# Designing a minibinder for a putative nickel-responsive regulator

The target is a putative nickel-responsive regulator: MSEIYRFGVSLDKSLIEAFDRHIQSRHYHNRSEALRDLIREELVRKKWTEGGTVAGAVIMTYDHHKRELVNRLLDIQHDFQKTIIASSHVHLDHDHCLEVIAVKGNAADVEQLSLKLKSLVGVKHLSLSISSAE

The starting binder is: SKEERIVKKIVKVVELLFAPVLPSVKVSDYVKGPKTFQDLKNQFANLASKLEQDLKENGKDVKKILLVNILYKSIDYIDQIQ

The predicted pose of the binder on its target:
Amino acid sequence: MSEIYRFGVSLDKSLIEAFDRHIQSRHYHNRSEALRDLIREELVRKKWTEGGTVAGAVIMTYDHHKRELVNRLLDIQHDFQKTIIASSHVHLDHDHCLEVIAVKGNAADVEQLSLKLKSLVGVKHLSLSISSAE
Amino acid sequence: SKEERIVKKIVKVVELLFAPVLPSVKVSDYVKGPKTFQDLKNQFANLASKLEQDLKENGKDVKKILLVNILYKSIDYIDQIQ
Repeated sequence: MSEIYRFGVSLDKSLIEAFDRHIQSRHYHNRSEALRDLIREELVRKKWTEGGTVAGAVIMTYDHHKRELVNRLLDIQHDFQKTIIASSHVHLDHDHCLEVIAVKGNAADVEQLSLKLKSLVGVKHLSLSISSAE
Repeated sequence: SKEERIVKKIVKVVELLFAPVLPSVKVSDYVKGPKTFQDLKNQFANLASKLEQDLKENGKDVKKILLVNILYKSIDYIDQIQ
């Protein structure tokens, strides 16, 4: 059993209110439990992104009528085809696609893919997660 | 409804990705007729939990890890669009 260290933090009111809603949605019992998990997750993420094979997913929404954006997305996916395991998309409505991309590769390649996707103007609701694949 | 239509689209994109990645797991066995975002999130979390338990019991499997990530990101996506 490790010793317990106690400390206090000062946060913006709007930030802590959003965090409390997150805590409730994830069924944590208190802020300390949630913080401990977030700290552990970030430390684990940092360790494996420094030197290993990772696996993850990208999910995003985009306007498929924007030709420059679609062409850039196709170029990025072609450039990272060894990192992209699979992708799937559906039309949400007349203008928008929802796309999910499964990725696997060394941490640097997956990080570069995520940076290129995040830099695109016109991609909405982009979310990326990665986990160690060993 | 618009919500139900979007829910069905999210299920479809996830099903299409599961089929080539892990054909031994049928999403339709775990995700049955969700009509609301909350219902879909609950069913995705249930499938993710079962895959996580299988990973603990039977060892790491990259394809199952990928699908757990996809399920949790889909839940996060649903939260973002609400």

All structures and effects on binding described here are computed, and none has been measured.

## 1. Ile70Tyr and Ile81His

What happens when aromatic rings replace two isoleucines in the binder's helix 3?

Ile70Tyr with Ile81His is predicted to weaken binding, so the start remains the working design. Ile70 rests on target Ala57 and Val100, and Ile81 on target His125. The mutant cannot be placed reliably, leaving crowding by tyrosine only a possible cause.

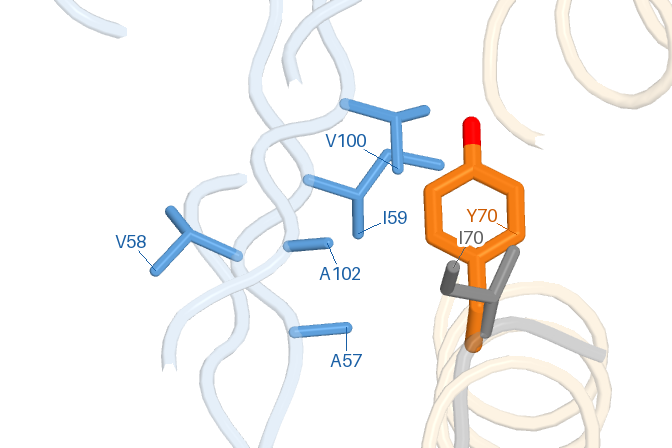
Ile70Tyr overlaid on the earlier pose near target Ala57 and Val100, with the old side chain gray, the new one orange and target residues blue. Dashes in these pictures mark polar contacts in a single prediction; the text counts only contacts that most of the models share.

## 2. Leu66Tyr and Lys73Trp

How does helix 3 fare with Leu66Tyr and Lys73Trp?

The calculation disfavors the pair, which is dropped. Leu66 lies against target Ala55 and Gly56, while Lys73 runs along target Ser127 to Ser129 and hydrogen-bonds to Ser127. Large rings may fit poorly so close to these strands, but the mutant's position is too uncertain to tell.

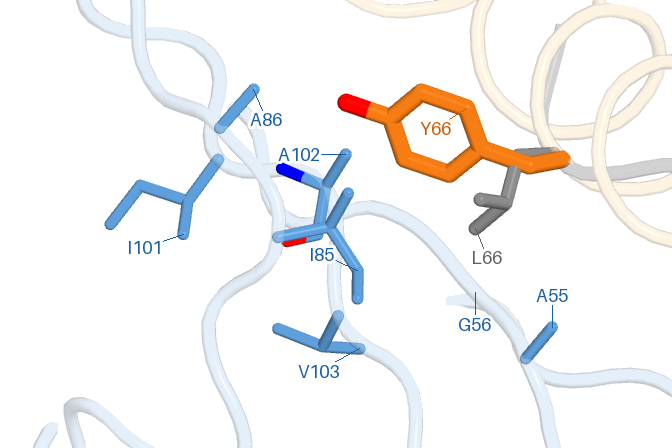
Leu66Tyr overlaid on the earlier pose near target Ala55, Gly56 and Ala102.

## 3. Pro20Lys and Ile65Ser

What follows from Pro20Lys in helix 1 and Ile65Ser in helix 3?

Predicted binding is greatly improved, and both edits enter the working design. Pro20 has no lasting contact, whereas Lys20 lies against target Ala86 and hydrogen-bonds to the Ser87 backbone. Ser65 gives up isoleucine's faint contact with target Ser131 and Ser132. The new bond and the removal of a helix-disrupting proline are plausible causes, though neither edit is tested alone.

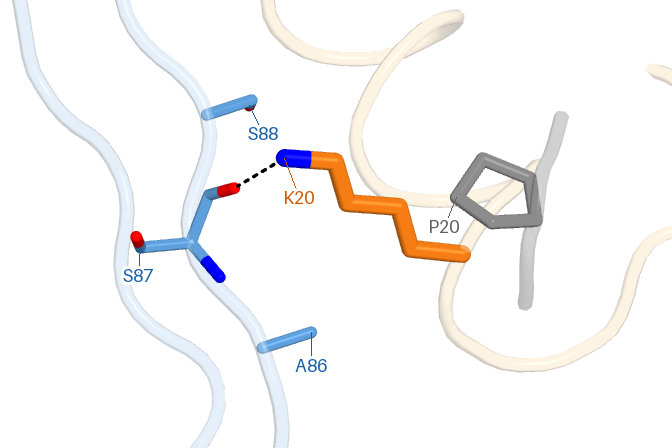
Pro20Lys beside target Ala86, Ser87 and Ser88.

## 4. Ser65Ile and Tyr77His

Do Ser65Ile and Tyr77His, both in helix 3, change the prediction?

Together they are predicted to strengthen binding, and both are kept. The restored Ile65 grazes target Ala55 and Ser131 to Ala133. His77 retains tyrosine's contact with target Ile59 and His125, trades Leu98 for Met60, and hydrogen-bonds to Thr61 and Ser127. A polar ring seems compatible with those hydroxyls, but the gain could come from either edit.

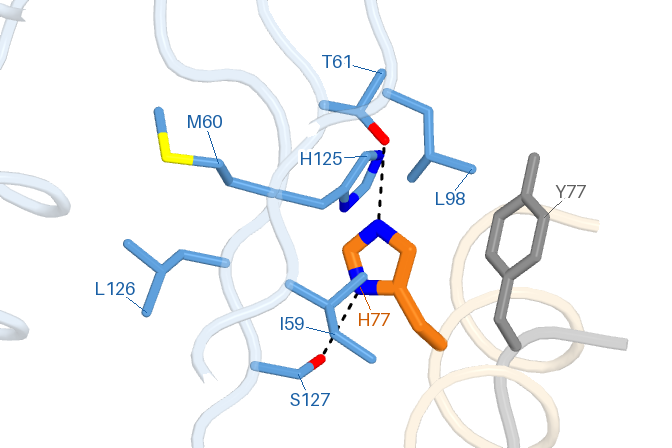
Tyr77His among target Ile59, Thr61, His125 and Ser127.

## 5. Ile65Arg and Ile81Ala

What is the effect of Ile65Arg and Ile81Ala, toward opposite ends of helix 3?

Predicted affinity is much lower, so both isoleucines stay. Arg65 only skims target Ser131 and Ser132, and the short Ala81 loses isoleucine's contact with target His125. Binder Asn69 also lets go of target Gly56 and Ser129, suggesting that the helix sits less snugly.

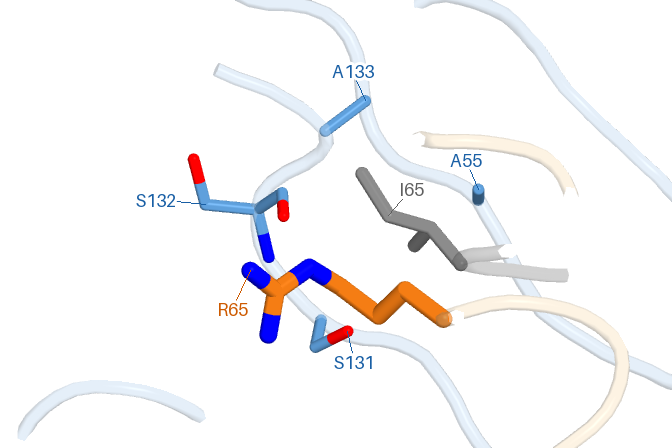
Ile65Arg near target Ala55, Ser131 and Ser132.

## 6. Val13Leu and Ser74Tyr

How does the complex respond to Val13Leu in helix 1 and Ser74Tyr in helix 3?

These edits are predicted to destabilize it severely and are discarded. Val13 nestles against target Ser88, His89, Val90 and Val100, its backbone hydrogen-bonding to Ser88. Ser74 just reaches target Ile59. Either larger side chain might run out of room, although the mutant yields no dependable bound structure.

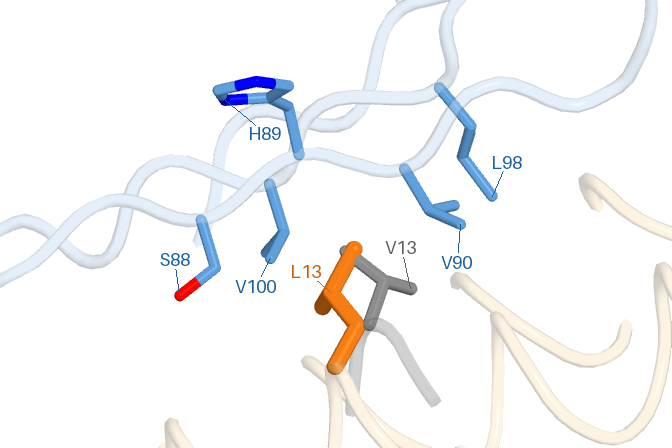
Val13Leu among target Ser88, Val90 and Val100.

## 7. Leu66Val and Asn69Arg

What comes of shortening one helix 3 side chain with Leu66Val and lengthening another with Asn69Arg?

Predicted binding is reduced, and the working design stands. Val66 keeps target Ala102 but loses Ala55 and Gly56. Arg69 gains a salt bridge to target Glu41 while giving up asparagine's hydrogen bonds to Ser131 and the Ile130 backbone. The new charge pair apparently does not repay the losses.

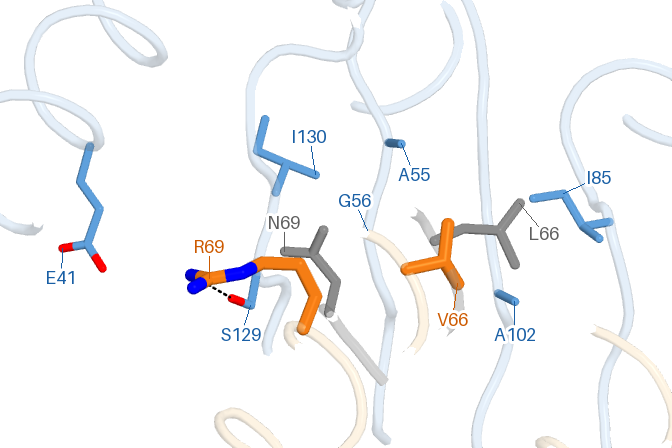
Asn69Arg and Leu66Val with target Glu41, Gly56, Ala102 and Ser129.

## 8. Lys60Pro and His77Tyr

How does the loop edit Lys60Pro fare alongside His77Tyr?

This mutant is strongly disfavored by the calculation and set aside. Pro60 still touches target Glu134 but lacks lysine's hydrogen bond to its backbone. Tyr77 keeps the bond to target Thr61 and loses that to Ser127. Binder Leu66 and Asn69 both leave target Gly56, so proline's rigidity may shift the following helix, though its role is not isolated.

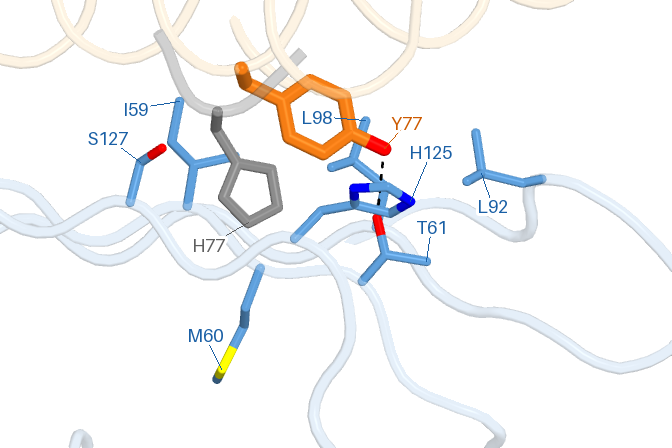
His77Tyr among target Ile59, Thr61, Leu98 and Ser127.

## 9. Leu66Ile and Lys73Ala

What do Leu66Ile and Lys73Ala do for helix 3?

They are predicted to stabilize the complex greatly, and both join the working design. Ile66 holds target Ala55 and Ala102 but not Gly56. Ala73 only brushes target Ile59, Ser127 and Ser129, where lysine was packed. In helix 1, Lys9, Ile10 and Leu17 gain contact with target Leu92, Leu98 and Ala102, respectively. Removing a long, charged side chain may let the binder settle better, but the two edits cannot be separated.

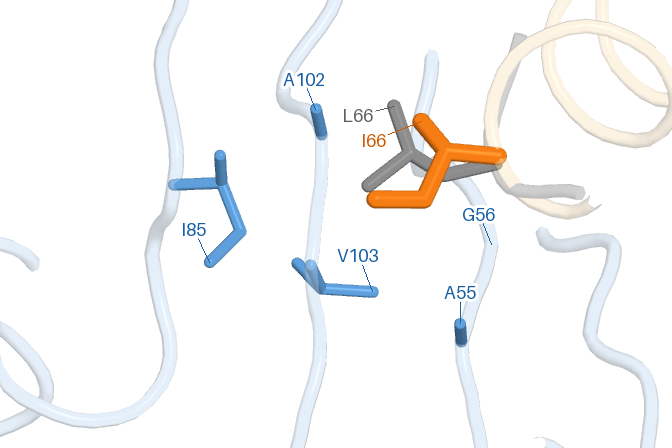
Leu66Ile beside target Ala55, Gly56 and Ala102.

## 10. Leu17Met and Asp76Trp

Where do Leu17Met in helix 1 and Asp76Trp in helix 3 leave the binder?

Predicted binding is essentially unchanged, and neither is kept. Met17, also hydrophobic, covers leucine's patch of target Ala86, Ser87, Val100 and Ala102 and adds Ser88, though binder Val13 loses its bond to that serine. Trp76, like aspartate, scarcely reaches target Ser127, so its bulk seems to go unused.

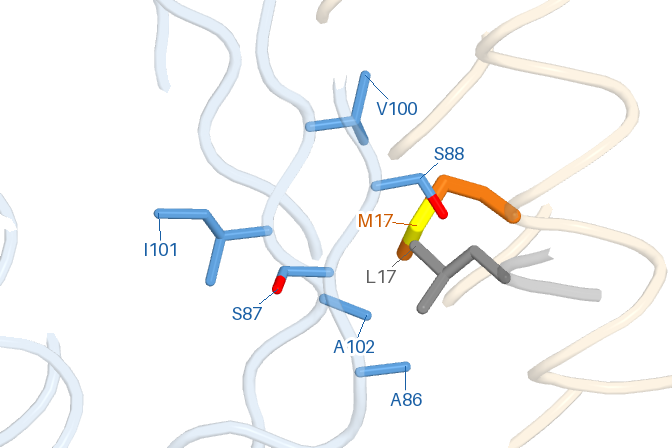
Leu17Met against target Ala86, Ser88, Val100 and Ala102.

## 11. Leu16Lys and Gln80Asn

What results from pairing Leu16Lys in helix 1 with Gln80Asn in helix 3?

Predicted affinity is about the same, leaving the working design in place. Where leucine made only glancing contact, Lys16 meets target Ser88 and hydrogen-bonds to the His89 backbone. The shorter Asn80 bonds to target His125 instead of Ser127 and the Leu126 backbone. Gains and losses may cancel.

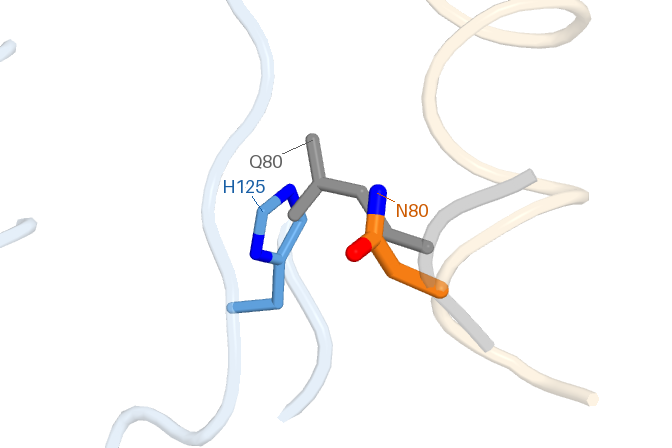
Gln80Asn beside target His125, with the old binder overlaid on the new pose.

## 12. Lys9Trp and Ala73His

How are rings received when Lys9Trp adds one to helix 1 and Ala73His one to helix 3?

The pair is predicted to weaken binding sharply and is dropped. Lys9 hydrogen-bonds to the backbone of target His91 and leans on Leu92, while Ala73 lightly meets target Ala57, Ile59, Ser127 and Ser129. A lost bond or crowding could be responsible, but there is no trustworthy placement of the mutant to check.

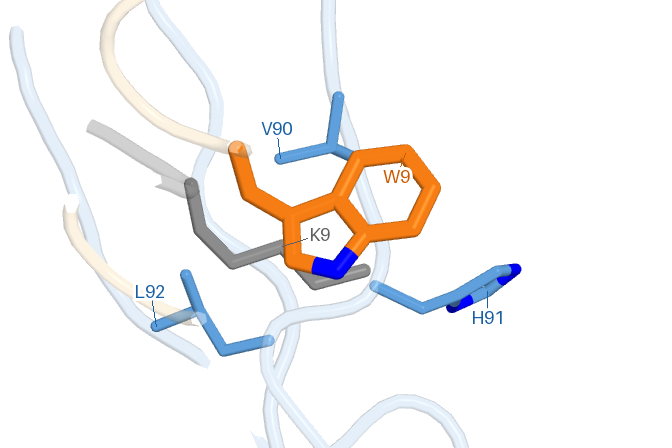
Lys9Trp near target Val90, His91 and Leu92.

## 13. Val62Ala and Asp76Glu

What difference do Val62Ala and Asp76Glu make in helix 3?

The calculation has no real preference, so neither is adopted. Ala62 touches target Lys104 as valine does, suggesting that a methyl group suffices there. The longer Glu76 makes fuller contact with target Ser127, without evident benefit.

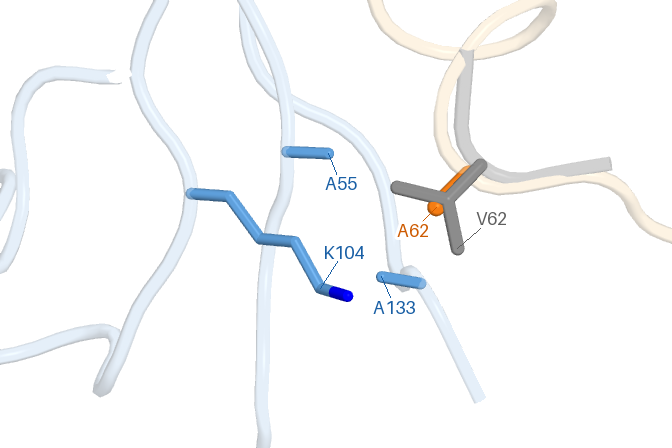
Val62Ala near target Ala55, Lys104 and Ala133.

## 14. Val62Ala and His77Tyr

What if Val62Ala comes with His77Tyr instead?

Predicted binding holds roughly level, and the working design is retained. Ala62 again meets target Lys104. Tyr77 preserves contact with target Ile59 and His125 and the hydrogen bond to Thr61. It adds target Leu98 but loses Met60, Leu126 and the side-chain bond to Ser127. Either ring appears to serve, which points toward proline as the likelier problem in mutant 8, although the background differs.

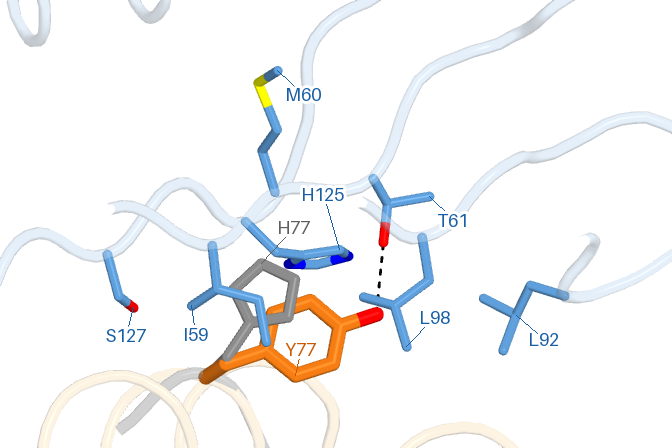
His77Tyr with target Ile59, Thr61, Leu98 and His125.

## 15. Asn69His and His77Tyr

How does Asn69His combine with His77Tyr?

Computed affinity hardly moves, and the edits are not carried forward. His69 reproduces asparagine's hydrogen bonds to target Ser129 and Ser131, with its backbone partner switching from Ile130 to Ser131. Tyr77 behaves as in mutant 14. Histidine can both donate and accept hydrogen bonds, which may let it stand in for the amide.

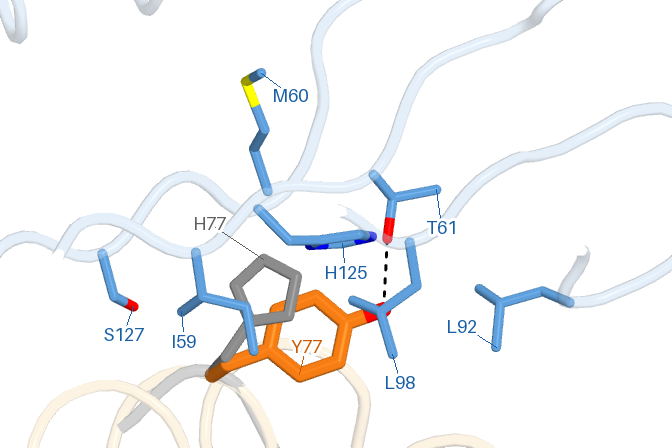
His77Tyr near target Thr61, His125 and Ser127.

## 16. Tyr72Lys and Gln80Lys

Does adding positive charge to helix 3 through Tyr72Lys and Gln80Lys matter?

Predicted binding is much as before, so the working design stays. Either residue at binder position 72 merely grazes target Ser129. Lys80 matches glutamine's contact with target His125 and its bonds to Ser127 and the Leu126 backbone, probably because both are long hydrogen-bond donors.

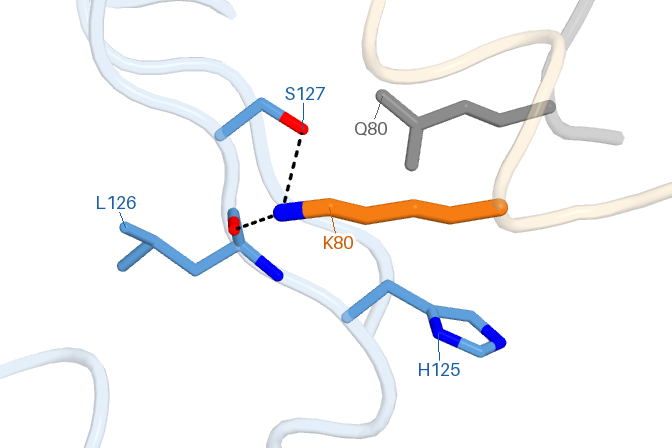
Gln80Lys beside target His125, Leu126 and Ser127.

## 17. Lys60His and Asp76Leu

What happens with Lys60His in the loop and Asp76Leu in helix 3?

The complex is predicted to be about equally stable, and neither edit is taken up. His60 stays against target Glu134 while its hydrogen bond moves to the Ala133 backbone, a seemingly even exchange. Leu76 remains at the fringe, skimming target Ser127 and Leu128.

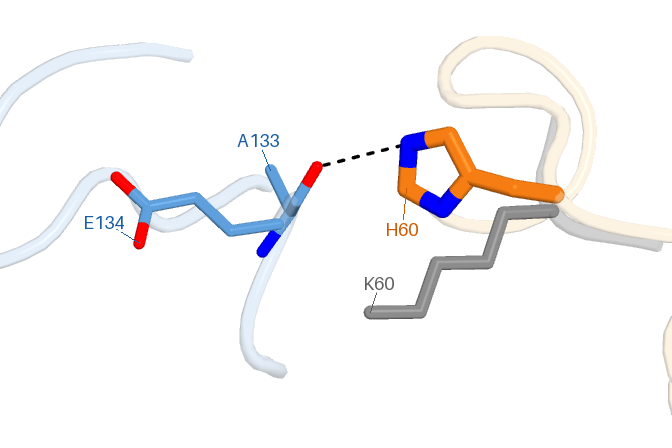
Lys60His beside target Ala133 and Glu134.

## 18. Ile66Tyr and Ala73Asp

How does helix 3 fare with a ring from Ile66Tyr and a negative charge from Ala73Asp?

Predicted affinity is far lower, and the mutant is rejected. Ile66 fits against target Ala55 and Ala102, and Ala73 lies near target Ala57 and Ile59. Tyrosine may be too bulky, or aspartate costly to shield from water, but with the mutant's placement unresolved both ideas are inferences.

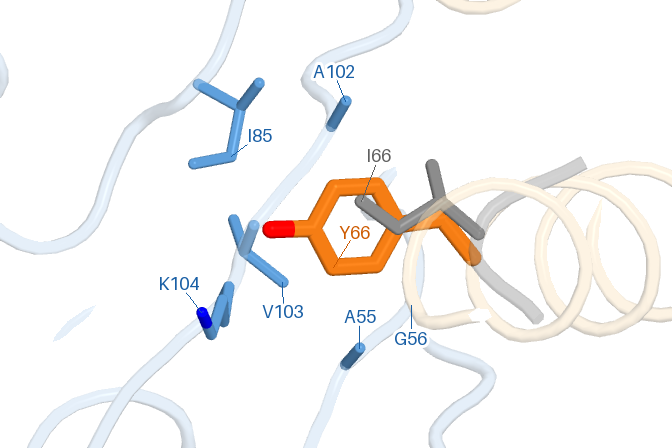
Ile66Tyr overlaid on the earlier pose near target Ala55, Ile85 and Ala102.

## The final design and what the target wants

Mutant 9 is the best overall, with predicted binding far stronger than at the start. It carries Pro20Lys, Leu66Ile, Lys73Ala and Tyr77His, and its interface is modelled with confidence.

Its sequence is: SKEERIVKKIVKVVELLFAKVLPSVKVSDYVKGPKTFQDLKNQFANLASKLEQDLKENGKDVKKIILVNILYASIDHIDQIQ

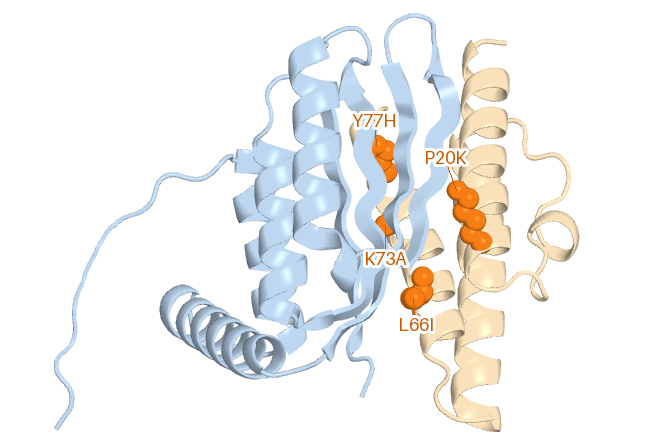
The final complex, with the target pale blue, the binder pale orange and side chains that differ from the start as orange spheres.

The predictions favor two helices laying aliphatic side chains across the target's strands. Binder Ile10, Val13 and Leu17 cover the surface around target Val90, Leu98 and Val100, with methionine tolerated at 17. Binder Ile65, Ile66 and Ile70 cover target Ala55, Ala57 and Ala102, and binder Ile81 meets target His125.

Around this core, the calculation favors hydrogen-bonding side chains on the binder: lysines at 9 and 20, lysine or histidine at 60, asparagine or histidine at 69, histidine or tyrosine at 77, and a donor at 80. Position 73 does best with small alanine, in company with Ile66, while 62, 72 and 76 tolerate the changes tried.

Because the edits come in pairs, blame for any one is tentative. The predictions argue against large rings at binder positions 9, 66, 70 and 74, rings or aspartate at 73, leucine at 13, proline at 60, arginine at 65 or 69, valine at 66, and alanine or histidine at 81.